# Editing a minibinder against a halobacterial ArsR-type protein

The target was an HTH arsR-type domain-containing protein from Halobacteria.

Target sequence: MADERRHDRDENETDERTASSAGEARLRDDFFTGPRIATFEDYLEQLDAIANSTRFVICYLLYEDGDTTYKELSNATDKAGNALNHHLDTLQSAGLITQSKQRVDGQERSVYTLSILGQKLIDPMIDLIAEEGDLAEQYT

Starting binder: SRERRYRNFALDIYLAVFEDPESARRLEELMGGESEVFEEFREKLREIFAKRGEKSPEELMEEIIALFKEYAPDLGEEYEEELRRIRQ

Predicted structure:
């Protein structure tokens, strides 16, 4: 109701004027003043990328095992074709994994690596899971 | 989007050089273990990031890659290949 009155008076274009909550405005004031490398939305996409069992498992495997081939990821996740490719693309778009090509017997193989950004995102989650397990064992 | 991929690529490099001691140590080793050379590289990289608001994410990545080619050529070539993949 009240927000319609504001739009009628000010702007026809909404991109720069997109309303944000008071909480969002505070967060942007706290962390996103001046030029940043990544945007608030980029960080949200990173979280969204690992809020999925297959994608979390991919990051976990790369975290634990190191660089892993497409075939190895396919076997470990029981995903293949378009489904696996979509998951890998989602992780790559969020900057959490990188792909390289390596030659094996004259053929190129896709090899995936957890990026430093990906490592810093997944590490606190693994630590939390591990710490909870340690506490549970301590109190049993 | 390609712009998001460029931004996240730059962020990953920033974290590797300035916020992850293990990765920074490995980079120093790639530069011959020479502290003065590595610090010179870091100073130049910091300058590039300091001016990030004056350029697009793609332009930022191009400057970063050029610097890596000067100080760690093999890694610079690897990063250039990655940038080409994002462009396609």
């Amino acid at each position: 109701m009240a927000d319609e009155r504001r739009h009628d008076r000010d702007e026809n274009e909404t991109d720069e004027r997109t309303a944000s909550s008071a909480g969002e405005a505070r967060l942007r004031d706290d962390f996103f003043t001046g030029p940043r490398i990544a945007t608030f939305e980029d960080y949200l996409e990173q979280l969204d990328a690992i809020a999925n069992s297959t994608r979390f498992v991919i990051c976990y495997l790369l975290y634990e095992d190191g660089d892993t081939t497409y075939k190895e990821l396919s076997n470990a996740t029981d995903k293949a074709g378009n489904a696996l490719n979509h998951h890998l693309d989602t992780l790559q778009s969020a900057g959490l994994i990188t792909q390289s090509k390596q030659r094996v017997d004259g053929q190129e193989r896709s090899v995936y690596t957890l990026s430093i950004l990906g490592q810093k995102l997944i590490d606190p989650m693994i630590d939390l899971i591990a710490e909870e397990g340690d506490l549970a064992e301590q109190y049993t | 989007s390609r712009e998001r991929r460029y931004r996240n690529f730059a962020l990953d490099i920033y974290l590797a050089v300035f916020e992850d001691p293990e990765s920074a140590r490995r980079l120093e080793e790639l530069m011959g273990g020479e502290s003065e050379v590595f610090e010179e590289f870091r100073e130049k990289l910091r300058e590039i990031f300091a001016k990030r608001g004056e350029k697009s994410p793609e332009e930022l990545m191009e400057e970063i890659i050029a610097l890596f080619k000067e100080y760690a050529p093999d890694l610079g070539e690897e990063y250039e290949e990655e940038l080409r993949r994002i462009r396609q």

All structures and outcomes here are computed predictions, not measurements.

## Round 1: D12E

Against the target, the D12E variant was predicted to perform on par with the parent sequence, which stayed in place. D12, on the binder's first helix, lay against target S115, I116 and L117 and hydrogen-bonded to the backbone of the latter two. The longer glutamate kept that bonding, though it stopped packing against L117.

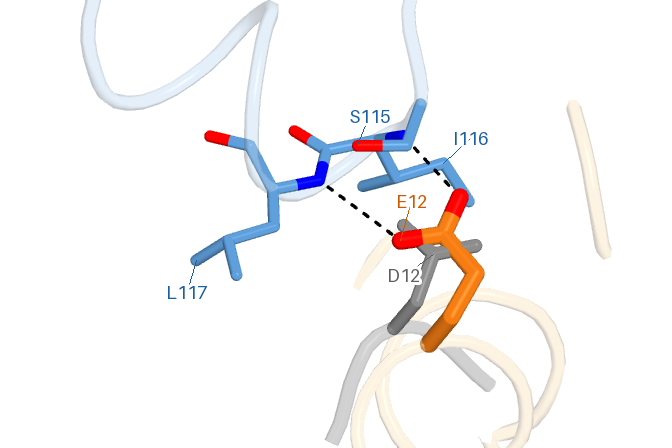
D12E beside target S115, I116 and L117, with the old side chain gray, the new one orange and target residues blue. Only one of the repeated predictions is pictured each time, with dashes for its possible hydrogen bonds; the text counts only contacts that most of the models share.

## Round 2: D12L

Per the model, D12L probably impaired recognition severely, and it was dropped. No reliable bound structure emerged. Leucine's side chain cannot hydrogen-bond, so a likely cause was the loss of aspartate's bonds to the target backbone.

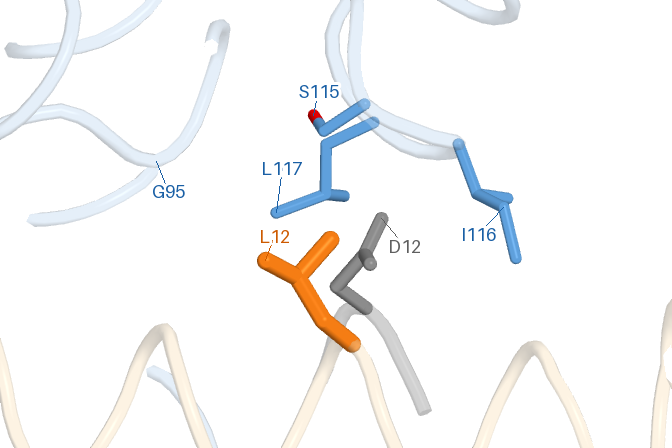
D12L with target G95, S115, I116 and L117.

## Round 3: A10M

For A10M, the predicted call was no difference. On the first helix, alanine had only grazed target I37, whereas methionine reached over and rested against it. The extra greasy contact brought no evident benefit, and alanine stayed.

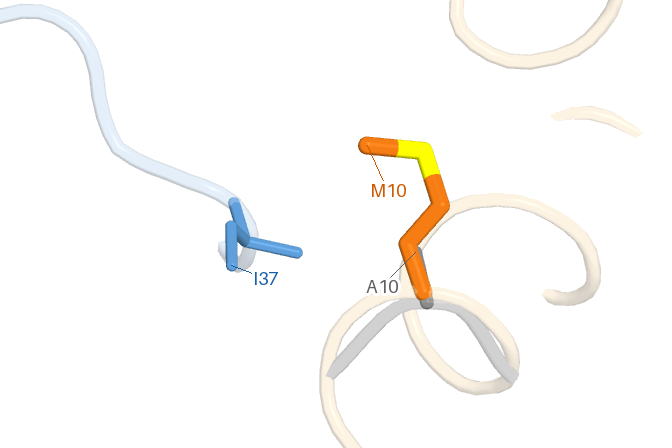
A10M next to target I37.

## Round 4: D12Q

The D12Q variant was computed to perform worse than the parent sequence and was discarded. Glutamine still bonded to the backbone of target I116 but lost L117, and binder R5 and N8 also lost packing contacts. Since the similarly sized glutamate had been tolerated, the missing negative charge was a plausible cause.

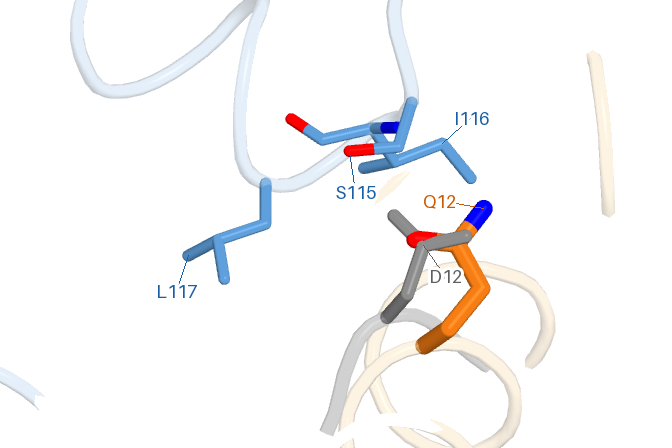
D12Q with target S115, I116 and L117.

## Round 5: E19D

In the model, E19D probably left recognition intact. Position 19, at the end of the first helix, kept its backbone hydrogen bond to target K120, and aspartate added packing and a salt bridge with that lysine. Exposed charge pairs often gain little because water competes for them, which may have applied here. The edit was not kept.

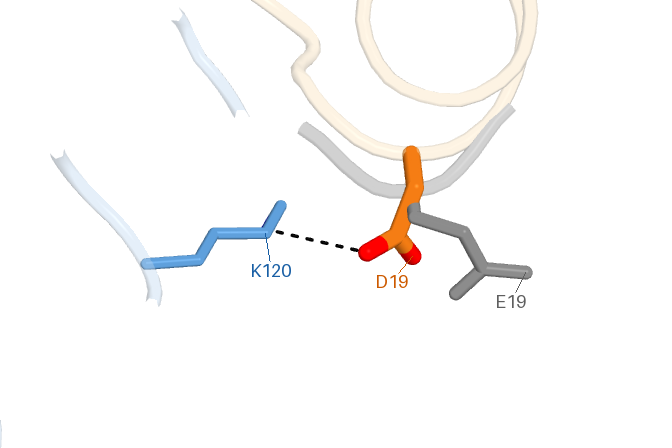
E19D beside target K120.

## Round 6: L15Q+F49M

The prediction for L15Q+F49M was far worse, and the pair was dropped. L15, on the first helix, had leaned on target L117 and K120, while F49, on the third, had covered target I37. The variant gave no dependable pose. Disturbing both hydrophobic contacts may have been too much, but neither edit could be blamed individually.

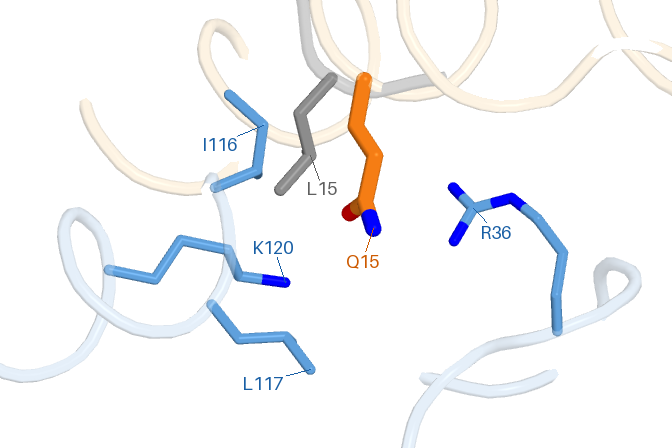
L15Q with target R36, I116, L117 and K120.

## Round 7: R85N

The R85N variant was predicted to match the parent sequence. Arginine, on the binder's fifth helix, had hydrogen-bonded to the backbone of target Q99, while the shorter asparagine made no lasting contact. That bond appeared dispensable, though the edit was not carried forward.

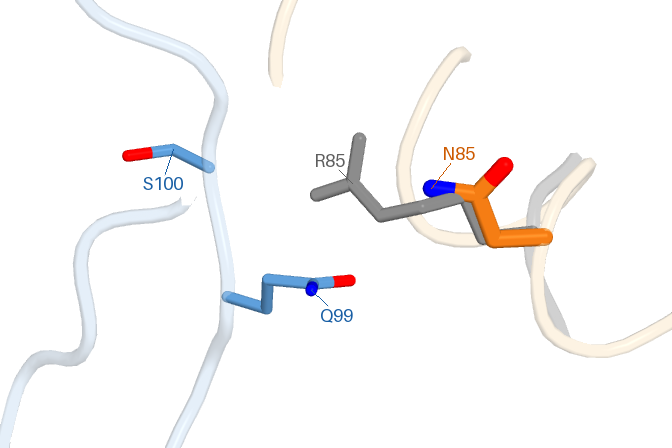
R85N near target Q99 and S100.

## Round 8: N8F

Per the model, N8F probably enhanced recognition, and it became the parent sequence. Asparagine, on the first helix, had touched target A94 and L117 and hydrogen-bonded to the A94 backbone. Phenylalanine gave up that bond but kept both neighbors and also reached target D42, Q46 and G95. The ring seemed to fill space that asparagine had left open, outweighing the lost bond and some lost packing elsewhere on the helix.

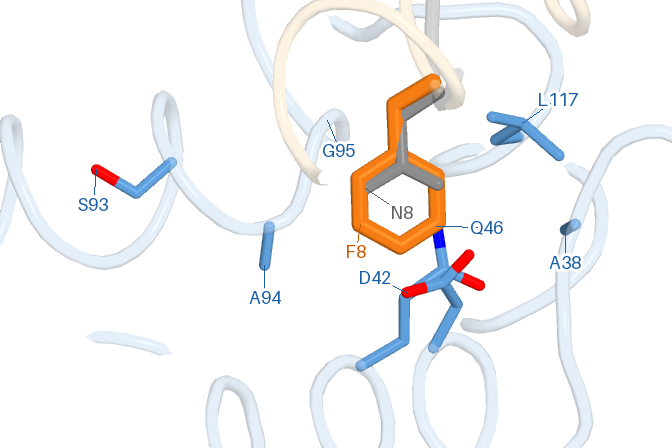
N8F among target A38, D42, Q46, S93, A94, G95 and L117.

## Round 9: E82D

E82D came out as no different in the prediction and was set aside. Glutamate, on the fifth helix, had only brushed target Q99, and aspartate made no consistent contact. There was apparently little to lose here.

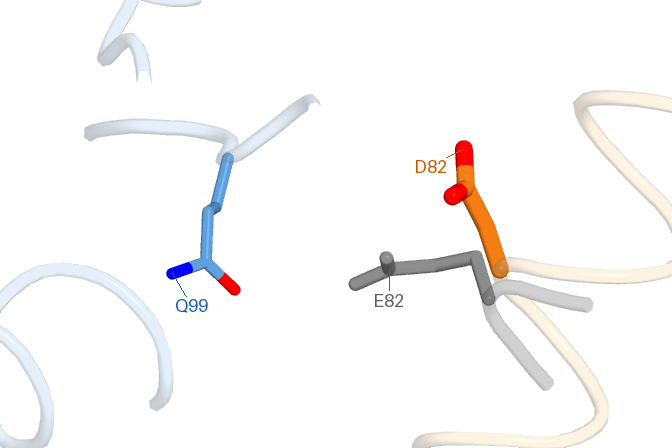
E82D near target Q99.

## Round 10: R52K

Against the target, R52K was expected to do about as well as the parent sequence. Arginine, in a binder loop, had packed against target P35 and I37 and hydrogen-bonded to the P35 backbone. Lysine lost the bond but lay along P35, R36 and I37, suggesting that packing could suffice. Arginine stayed for now.

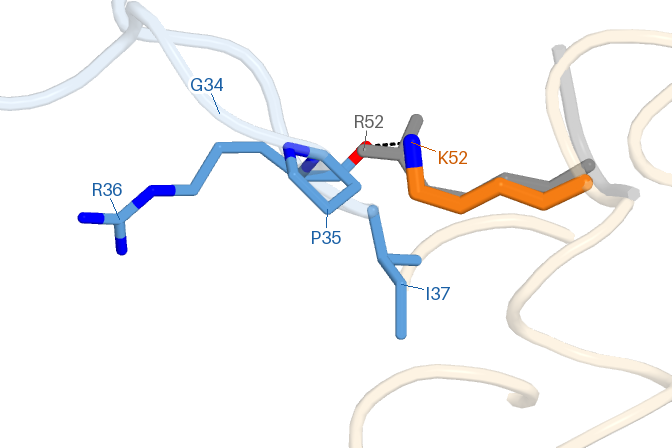
R52K with target G34, P35, R36 and I37.

## Round 11: D12L

Retried with F8 present, D12L probably weakened recognition in the model and was again discarded. This time there was a pose to inspect: leucine touched target S115 and L117, but the backbone hydrogen bonds were gone, and binder L15 slipped off target K120. A new salt bridge from binder R5 to target D89 evidently did not compensate.

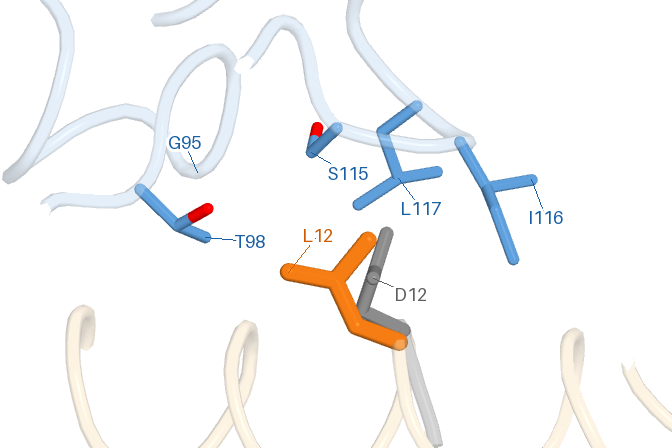
D12L with target G95, T98, S115, I116 and L117.

## Round 12: L11P

For L11P, the computed call was far worse, so leucine stayed. It had packed against target I37 and L117, and with proline no credible pose was found. Proline lacks the backbone NH that a helix relies on, so it may have distorted the first helix as well as removing a hydrophobic contact.

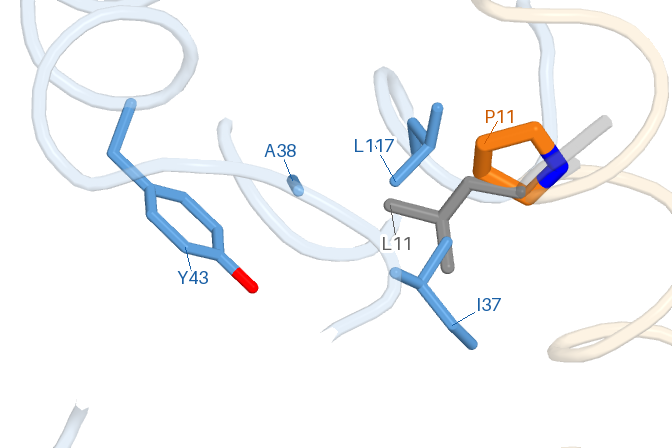
L11P with target I37, A38, Y43 and L117.

## Round 13: D12E

With F8 present, the D12E variant was predicted to outperform the parent sequence and replaced it. Glutamate made the same contacts as aspartate, packing against target S115 and I116 and bonding to the I116 and L117 backbone. Binder R7 also regained its contact with target T39. The extra reach may have suited the helix once F8 was in place, but the contacts did not clearly explain why a previously neutral edit now helped.

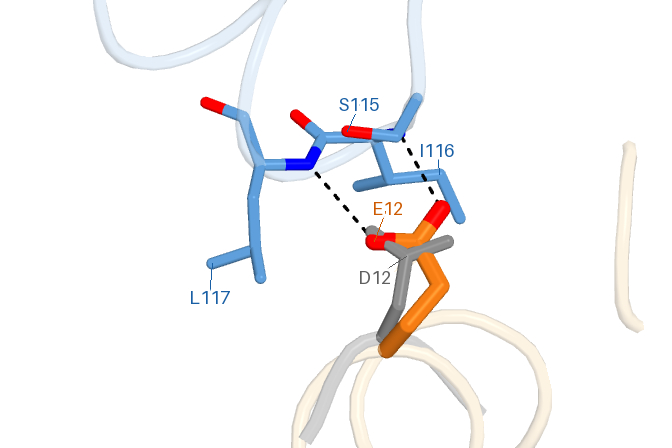
D12E against target S115, I116 and L117.

## Round 14: R5Q+R52V

Per the model, R5Q+R52V probably improved recognition, and both edits were carried forward. On the first helix, glutamine touched target S93 as arginine had. In the loop, valine traded arginine's hydrogen bond to target P35 for packing across P35, R36 and I37, while binder R4 settled against target D42. A compact hydrophobic side chain could suit that proline and isoleucine surface, but neither edit was tested alone, so the credit belonged to the pair.

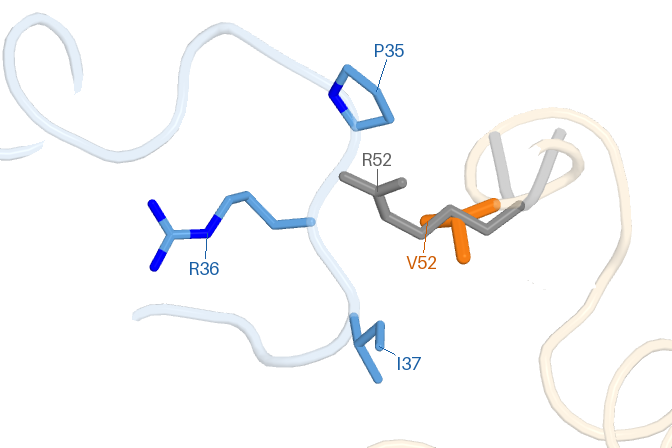
R52V with target P35, R36 and I37.

## Round 15: L15I

The predicted call on L15I was no difference, and it was not adopted. Leucine had touched target I116, L117 and K120, whereas isoleucine reached only K120. Binder L11 and E12 picked up packing against target Y43 and L117, respectively, perhaps offsetting losses here and elsewhere.

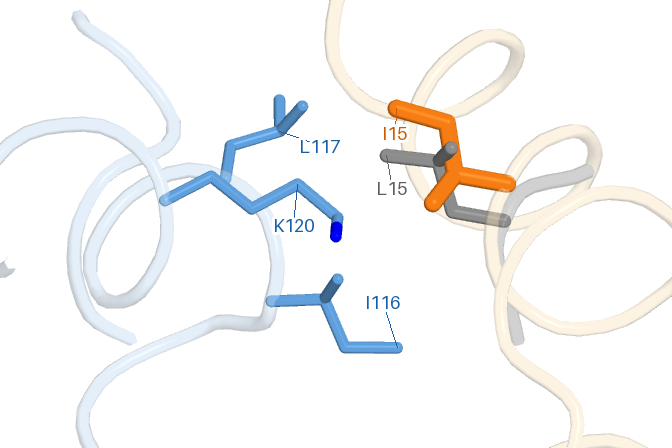
L15I with target I116, L117 and K120.

## Round 16: L15M

The L15M variant was computed to be level with the parent sequence, which was retained. Methionine also kept K120 while losing target I116 and L117. The position seemed to tolerate hydrophobic side chains of different shapes.

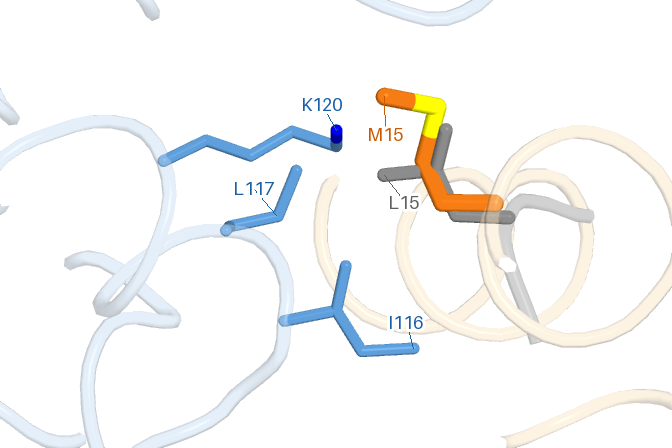
L15M with target I116, L117 and K120.

## The design with R5Q+N8F+D12E+R52V

The best design was the one from round 14. It was predicted to be far better than the start, with a confidently modelled interface.

Final binder: SRERQYRFFALEIYLAVFEDPESARRLEELMGGESEVFEEFREKLREIFAKVGEKSPEELMEEIIALFKEYAPDLGEEYEEELRRIRQ

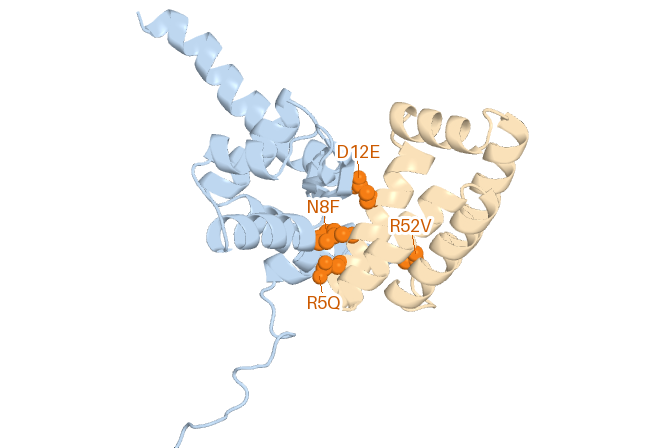
The final complex, with the target pale blue, the binder pale orange and side chains that differ from the start as orange spheres.

## What this target wants

The predictions favor an interface carried by the binder's first helix. Position 8 suits a large aromatic side chain reaching target D42, Q46, A94, G95 and L117. Position 12 suits an acid that bonds to the backbone of target I116 and L117, with glutamate preferred once F8 is present.

Around these, the favored design keeps hydrophobic residues: L11 against target I37 and L117, F49 against I37, and leucine, isoleucine or methionine at 15 against K120. V52 covers target P35 to I37, though its predicted benefit came only alongside Q5. Binder R4 and R7 form salt bridges with target D42, but were never varied.

The predictions argue against leucine or glutamine at 12, proline at 11, and L15Q combined with F49M. Added contacts at binder positions 10 and 19, and lost ones at 82 and 85, made little predicted difference.